The starting design is a nanobody modelled against the 8-oxo-dGTP pyrophosphatase MutT, a NUDIX family protein from Helcobacillus. Residues are numbered sequentially along each chain, without an antibody numbering scheme.

Target: MSTPPSPDRVPAFLDALRTHLAAERPWADVPAQDGAVSDSAVLALISGTSLDDAAILIEERAHTMRSQPAQFALPGGRRDPGDATAEATAVRETWEEVGLSADRFTVLGALPPVVLALRDIRVVPVIAWMPSAPASLTLSEAEVHRVLCPPLRGPGSLSDPAVVCWARAMGRSMGEAYDLPQDPDDPDDDAFVWGFTAGLLRRLLAAIDPSLVVEPTEERPVPAYRVWRPAG

Starting design: DVQLVESGGGLVQPGGSLRLSCAASESLSDNDEMAWYRQGPGEQRELVAVILSGDRIQYADSVKGRFTISRDNAKNMVYLLMSNLRPEDTAVYYCNRLVGGPWGQGTQVTVSS

In silico complex, binder last:
Amino acid sequence: MSTPPSPDRVPAFLDALRTHLAAERPWADVPAQDGAVSDSAVLALISGTSLDDAAILIEERAHTMRSQPAQFALPGGRRDPGDATAEATAVRETWEEVGLSADRFTVLGALPPVVLALRDIRVVPVIAWMPSAPASLTLSEAEVHRVLCPPLRGPGSLSDPAVVCWARAMGRSMGEAYDLPQDPDDPDDDAFVWGFTAGLLRRLLAAIDPSLVVEPTEERPVPAYRVWRPAG
Amino acid sequence: DVQLVESGGGLVQPGGSLRLSCAASESLSDNDEMAWYRQGPGEQRELVAVILSGDRIQYADSVKGRFTISRDNAKNMVYLLMSNLRPEDTAVYYCNRLVGGPWGQGTQVTVSS
């Protein structure tokens, strides 16, 4: 299997998203504003053939990293000089981090960049699809602790009211979050997705089907080891 | 911080129409993804219409073809035109940013014969 899935195989539940992504302006060539803003891209990889089996791949950053250890993120990173587009960056970083090659998925397009002003980063979310969630991957141990593929619908999913919450950290609300179910026999096995990644997931769900966007009803604390602030 | 004030709700018969308005206290830009939500009696608040980046619009299936979301950034307004209203549309309607924004008081829409 050495070619990407045909675009004609993309399931109907993604039709609204594809219409949204059929932007006429690729984001890859947008110049940096203000000199300090660096370009990055992430891959939002949707798998499945219907909403009933759809999932999104996320990674837990290695706990040994200097920046944002143990946070959940989409695969991605900084644009290299050899990356002609944001798509190229997202695809290269996904291969490097989780060992998932470009022939396994079909790129659907990109969302407009998000500027993370506190970190001087501009991030382009590149959206892709594959027929089923990857069963096993070769992870870069220096960068990735593990991967998860939370479902879009059903119990334990990104649209499950039991999962969706407000993040609380440092005594205040920190926005929308996903408290994903993990091994019930391991009390230290949590998967708490918050911050930039949670906001991006919410945007993606709205673009797929607004009914997947569930409003939180309770706050939950972010596990302390997932709370990171850049030193000055 | 942007403050959002909803208005235009009321009592209407099935099949009727209403236009809801949302006034923002600060300038809105094309990058602000804005949404209308509703919360019916005993129900969770649900997203019913959204203007995504690049002015791309999505609707929940329950309101497609009956509701129209729009905005006028020059006036700092977001609108929801509701047509062919049904008793199931009875709810408090809220305007907000799609990601991270304060909630207003909402505006009550009651569809009753």
């Amino acid at each position: 299997m050495s070619t990407p899935p045909s675009p004609d195989r993309v399931p109907a539940f993604l039709d609204a998203l594809r219409t949204h992504l059929a932007a006429e302006r690729p984001w890859a060539d947008v110049p940096a504003q203000d000199g300090a803003v660096s370009d990055s891209a992430v891959l939002a990889l949707i798998s499945g053939t219907s909403l009933d089996d759809a999932a999104i791949l996320i990674e837990e950053r290695a706990h040994t990293m200097r920046s944002q250890p143990a946070q959940f993120a989409l695969p991605g990173g900084r644009r290299d000089p050899g990356d002609a587009t944001a798509e190229a960056t997202a695809v290269r970083e996904t291969w490097e981090e989780v060992g998932l090659s470009a022939d396994r998925f079909t790129v659907l397009g990109a969302l407009p960049p998000v500027v993370l002003a506190l970190r001087d980063i501009r991030v382009v979310p590149v959206i892709a699809w594959m027929p089923s969630a990857p069963a096993s991957l070769t992870l870069s141990e220096a960068e990735v602790h593990r991967v998860l593929c939370p479902p879009l619908r059903g119990p334990g999913s990104l649209s499950d009211p039991a999962v969706v919450c407000w993040a609380r950290a440092m005594g205040r609300s920190m926005g929308e979050a996903y408290d994903l179910p993990q091994d019930p026999d391991d009390p230290d096995d949590d998967a708490f997705v918050w911050g930039f990644t949670a906001g991006l997931l919410r945007r993606l769900l709205a673009a797929i089907d607004p009914s997947l966007v569930v409003e939180p009803t309770e706050e939950r604390p972010v596990p302390a080891y997932r709370v990171w602030r850049p030193a000055g | 911080d942007v403050q959002l004030v909803e208005s235009g709700g009321g009592l209407v018969q099935p099949g009727g129409s209403l236009r809801l308005s949302c006034a923002a206290s600060e300038s809105l830009s094309d990058n602000d993804e804005m949404a209308w939500y509703r919360q019916g009696p005993g129900e969770q608040r649900e997203l019913v219409a959204v203007i995504l980046s690049g002015d791309r619009i999505q609707y929940a299936d329950s309101v497609k073809g009956r509701f129209t979301i729009s905005r006028d950034n020059a006036k700092n307004m977001v609108y929801l035109l509701m047509s062919n209203l049904r008793p199931e549309d009875t709810a408090v309607y809220y305007c907000n940013r799609l990601v991270g924004g304060p909630w207003g008081q909402g505006t009550q829409v009651t569809v009753s014969s």

The binder sits against the target helix carrying Arg202, Arg203, Ala206 and Ala207. CDR1 and CDR3 meet the arginines, CDR2 reaches the target's His20 and Pro112, and the framework rests on its Pro210, Val213 and Glu215. All structures and binding effects here are computed, and none is measured. Each candidate is built on the baseline, the best design so far, and compared with it.

The first candidate makes two CDR2 changes, Leu52→Arg and Arg56→Gln. Leu52 lies against the target's His20 and Ala207, while Arg56 touches His20 and hydrogen-bonds to its backbone. The predicted verdict is a large loss. No reliable pose emerges, perhaps because a long, charged side chain at 52 suits this partly nonpolar surface poorly.

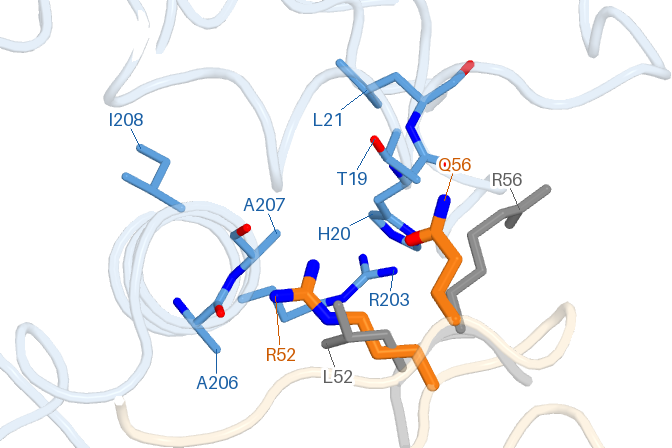
Leu52→Arg and Arg56→Gln overlaid on the baseline pose, with old side chains gray, new ones orange and target residues, including His20 and Ala207, blue. Each close-up shows one of several predicted models, with close polar atoms joined by dashes; the text counts only contacts that most of the models share.

Arg56→Gln is next paired with Gly100→Pro in CDR3, where the glycine backbone hydrogen-bonds to the target's Glu176. The computed outcome is essentially no change, and the baseline stays. Gln56 still touches and hydrogen-bonds to His20. Pro100, lacking a backbone NH, gives up the Glu176 bond and leans on the target's Arg202, while the binder's Val99 loses touch with Arg203. Glutamine's acceptability here points to Leu52→Arg as the earlier problem.

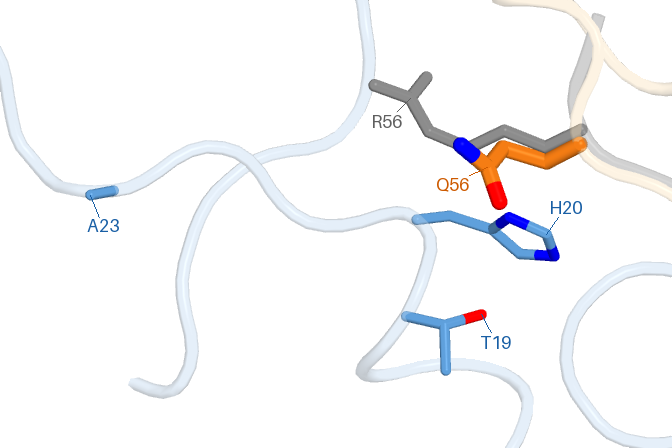
Arg56→Gln beside the target's Thr19, His20 and Ala23.

Leu52→Thr and Ser53→Ala shorten the leucine facing His20 and Ala207 and remove the hydroxyl from the serine on the target's Pro112. Once both are made, the predicted interaction is badly undermined, with no dependable placement. Threonine may cover too little of the leucine's surface, though the alanine could also contribute.

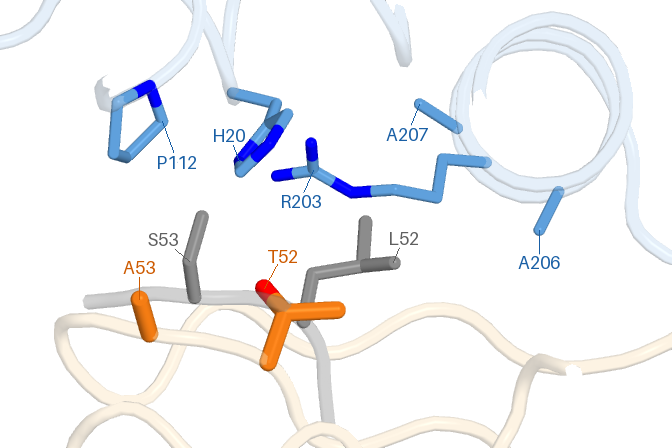
Leu52→Thr and Ser53→Ala overlaid on the baseline pose, near the target's His20, Pro112 and Ala207.

Ser29→Thr alters a CDR1 residue with no lasting target contact. It comes with Gln58→Asn in CDR2, where the glutamine hydrogen-bonds to the backbone of the target's Ala207 and rests on Pro210. Taken together, they appear to favor binding in the model, and both enter the baseline. Asn58 keeps those contacts and adds a bond to the Ala206 backbone, while Thr29 makes no steady contact. The shorter amide probably fits the exposed backbone at the helix end better, though neither change is tested alone.

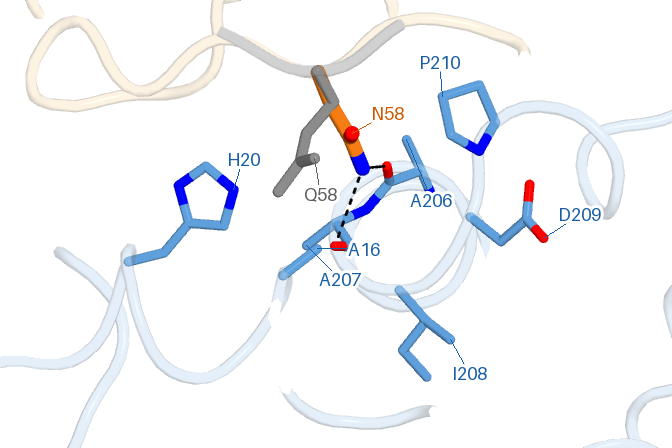
Gln58→Asn beside the target's Ala206, Ala207 and Pro210.

Leu52→Asn is combined with Leu98→Glu. Leu52 now touches the target's Ala206 as well as His20 and Ala207. Leu98, in CDR3, lies on Arg203 and Ala206 and hydrogen-bonds through its backbone to Arg202. The computed verdict is a heavy loss, leaving the pose uncertain. An acid beside arginines looks attractive, but both changes put polar groups where leucines probably supply useful nonpolar contact.

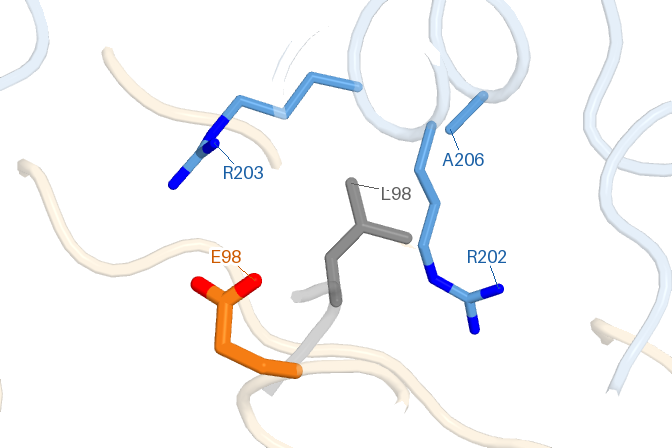
Leu98→Glu overlaid on the baseline pose, near the target's Arg202, Arg203 and Ala206.

Another candidate carries Val50→Met and Val99→Asp. Val50, in CDR2, only grazes the target's Ala206, while Val99 nestles against Gly199, Arg202 and Arg203. The predicted outcome is a steep decline, with no settled binding mode. Aspartate may be costly to bury against the helix, or methionine may crowd it.

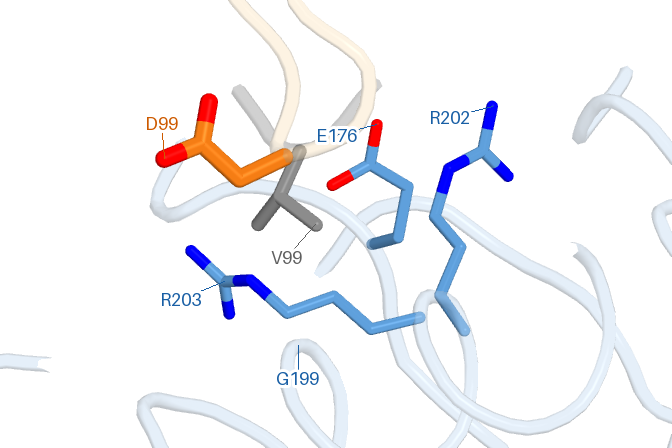
Val99→Asp overlaid on the baseline pose, near the target's Gly199, Arg202 and Arg203.

Tyr59→Met replaces a CDR2 residue that just brushes the target's Pro210, and Leu98→Glu again replaces the leucine on Arg203 and Ala206. With these in place, the modelled interaction is greatly weakened and no convincing complex forms. Leu52 is intact this time and Tyr59 is peripheral, so suspicion falls on the glutamate.

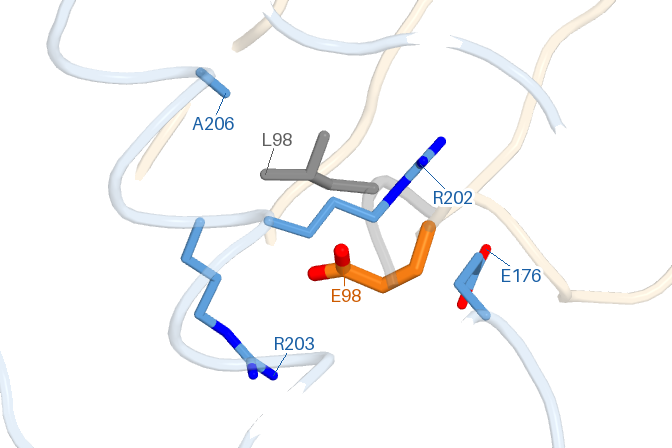
Leu98→Glu overlaid on the baseline pose, near the target's Glu176, Arg202, Arg203 and Ala206.

Asn58→Val removes the amide bonded to the target's Ala206 and Ala207, and Val99→Tyr enlarges the residue against Gly199. As a pair, they appear to strongly disfavor binding, and the prediction yields no trustworthy pose. Valine's side chain cannot make those hydrogen bonds, and tyrosine may be too bulky so close to the helix. Either could account for the result.

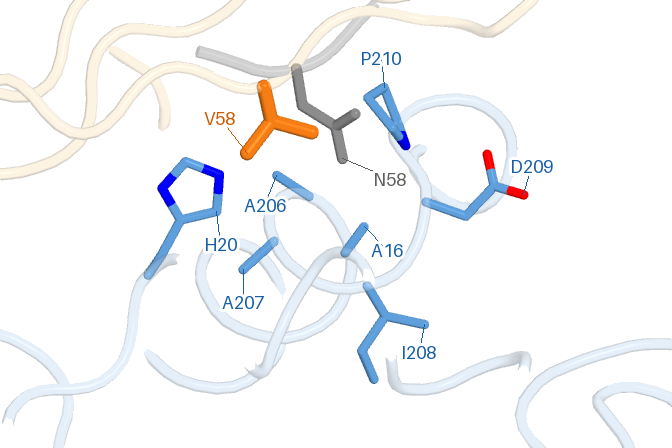
Asn58→Val beside the target's Ala206, Ala207 and Pro210.

Asp30→Ser, at a CDR1 position without steady target contact, accompanies Asn58→Lys at the amide bonded to the helix end. The predicted verdict is a large loss, and the binder's position becomes unclear. Lysine can donate hydrogen bonds, but it is probably too long to reproduce the asparagine's geometry.

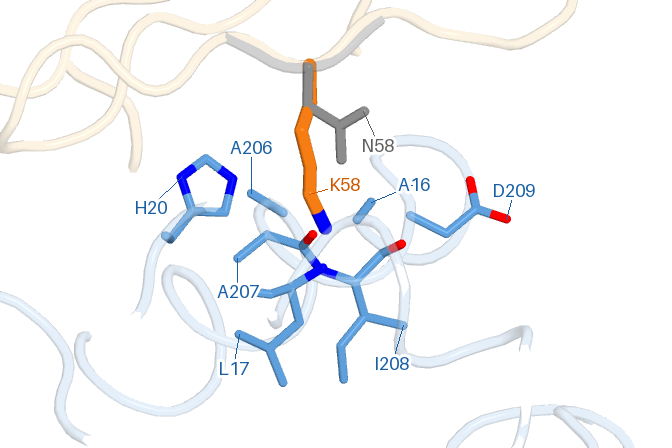
Asn58→Lys overlaid on the baseline pose, near the target's Ala206, Ala207 and Asp209.

Leu52→His and Leu98→Phe put rings in place of the two leucines flanking the target's Ala206. The computed outcome is a sharp decline, with no credible pose. Phenylalanine is still nonpolar, so shape may matter too, although the histidine could be responsible by itself.

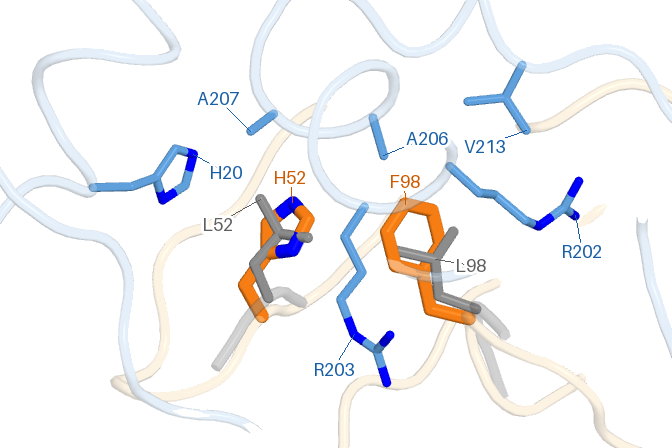
Leu98→Phe and Leu52→His overlaid on the baseline pose, near the target's His20, Arg203 and Ala206.

Glu33→Asp shortens the CDR1 acid that lies against the target's Arg203 and forms a salt bridge with it. Leu98→Asp places another acid by the same arginine. Once both are made, the predicted interaction is severely undermined and the pose is unresolved. As with glutamate at 98, the nearby positive charge may not repay the loss of leucine's packing.

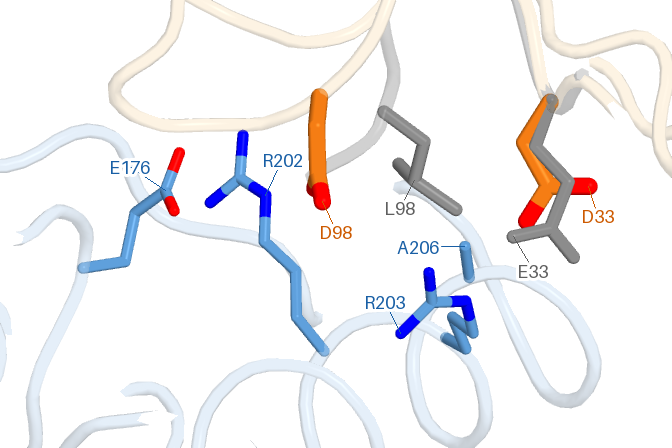
Leu98→Asp and Glu33→Asp overlaid on the baseline pose, near the target's Arg202, Arg203 and Ala206.

Glu33→Asp, at the salt bridge, is then paired with Ser53→Asn, at the contact with the target's Pro112. Together they appear to favor binding in the model, and both are carried forward. Asp33 keeps the salt bridge without packing on Arg203, and Asn53 stays on Pro112. Elsewhere, the binder's Leu52 loses contact with His20 and its Val99 with Arg203. These contacts do not explain the gain, but the result suggests that Leu98→Asp was the previous candidate's liability.

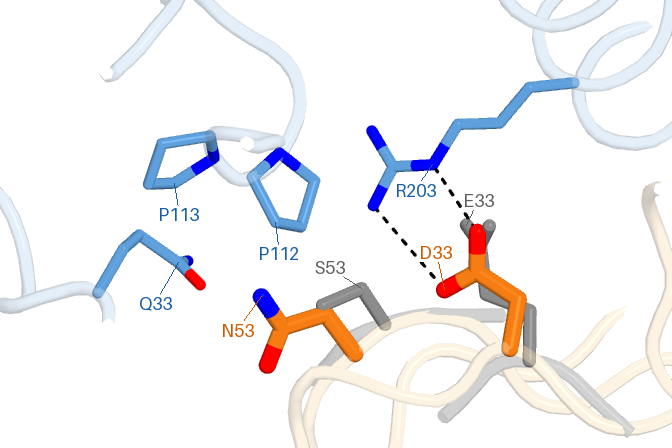
Ser53→Asn and Glu33→Asp with the target's Gln33, Pro112, Pro113 and Arg203.

Arg56→Phe is tried alone. In the baseline, the arginine hydrogen-bonds to the backbone of the target's His20 and touches both His20 and Pro112. The predicted verdict is a large gain, and this becomes the baseline. Phe56 gives up the hydrogen bond but settles among the target's Leu17, His20, Leu111, Pro112 and Ala207, while the binder's Leu52 gains contact with Arg203. The ring probably fills a mostly hydrophobic pocket that neither arginine nor glutamine exploits.

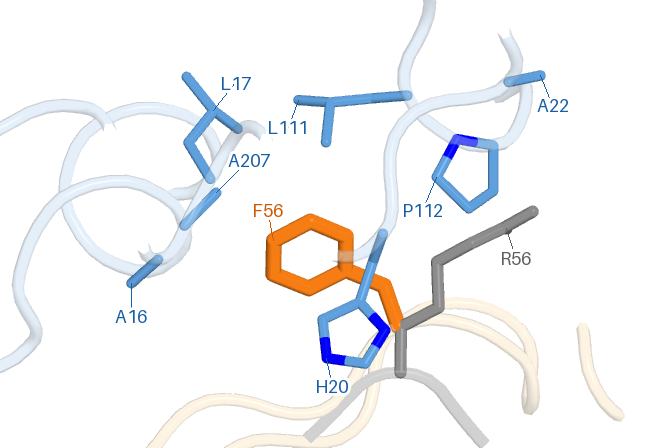
Arg56→Phe among the target's Leu17, His20, Leu111, Pro112 and Ala207.

Leu52→Lys replaces the leucine now resting on the target's Arg203, and Tyr59→Phe removes a hydroxyl from the residue skimming Pro210. The computed outcome is a steep decline with no reliable placement, so the baseline stands. Lysine is the likelier cause, since it trades nonpolar contact for a positive charge beside an arginine.

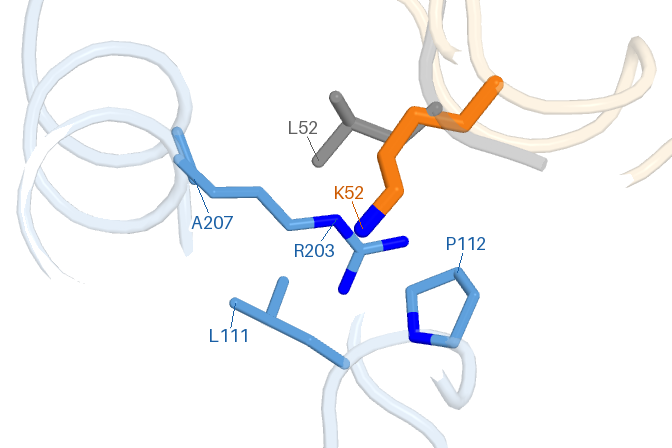
Leu52→Lys overlaid on the baseline pose, near the target's Leu111, Pro112, Arg203 and Ala207.

The best design overall carries Ser29→Thr, Glu33→Asp, Ser53→Asn, Arg56→Phe and Gln58→Asn. It is predicted to bind far better than the start, with a confidently modelled interface.

Final design: DVQLVESGGGLVQPGGSLRLSCAASESLTDNDDMAWYRQGPGEQRELVAVILNGDFINYADSVKGRFTISRDNAKNMVYLLMSNLRPEDTAVYYCNRLVGGPWGQGTQVTVSS

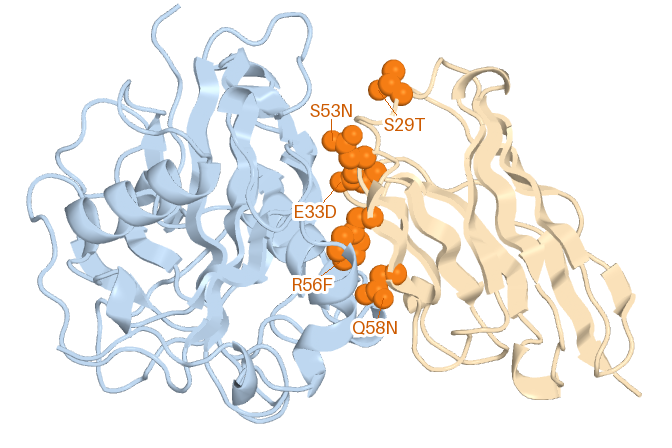
The whole final complex, with the target pale blue, the binder pale orange and side chains that differ from the start as orange spheres.

On this target, the predictions most clearly favor an aromatic ring at binder position 56, in the pocket around the target's Leu17, Leu111 and Pro112. With less certainty, because the changes come in pairs, they favor a short amide at 58 for the backbone of Ala206 and Ala207, and aspartate at 33 facing Arg203 together with asparagine at 53 on Pro112. The binder's framework adds support throughout, with Tyr37 bonded to the target's Arg202 and Leu47 on Pro210 and Val213.

The predictions also favor keeping the binder's aliphatic Leu52, Leu98 and Val99 against the helix. Every candidate replacing one of them fares far worse, though always with a second change present. The choices to avoid appear to be polar or charged side chains at 52, acids or aromatic rings at 98 and 99, and valine or lysine at 58.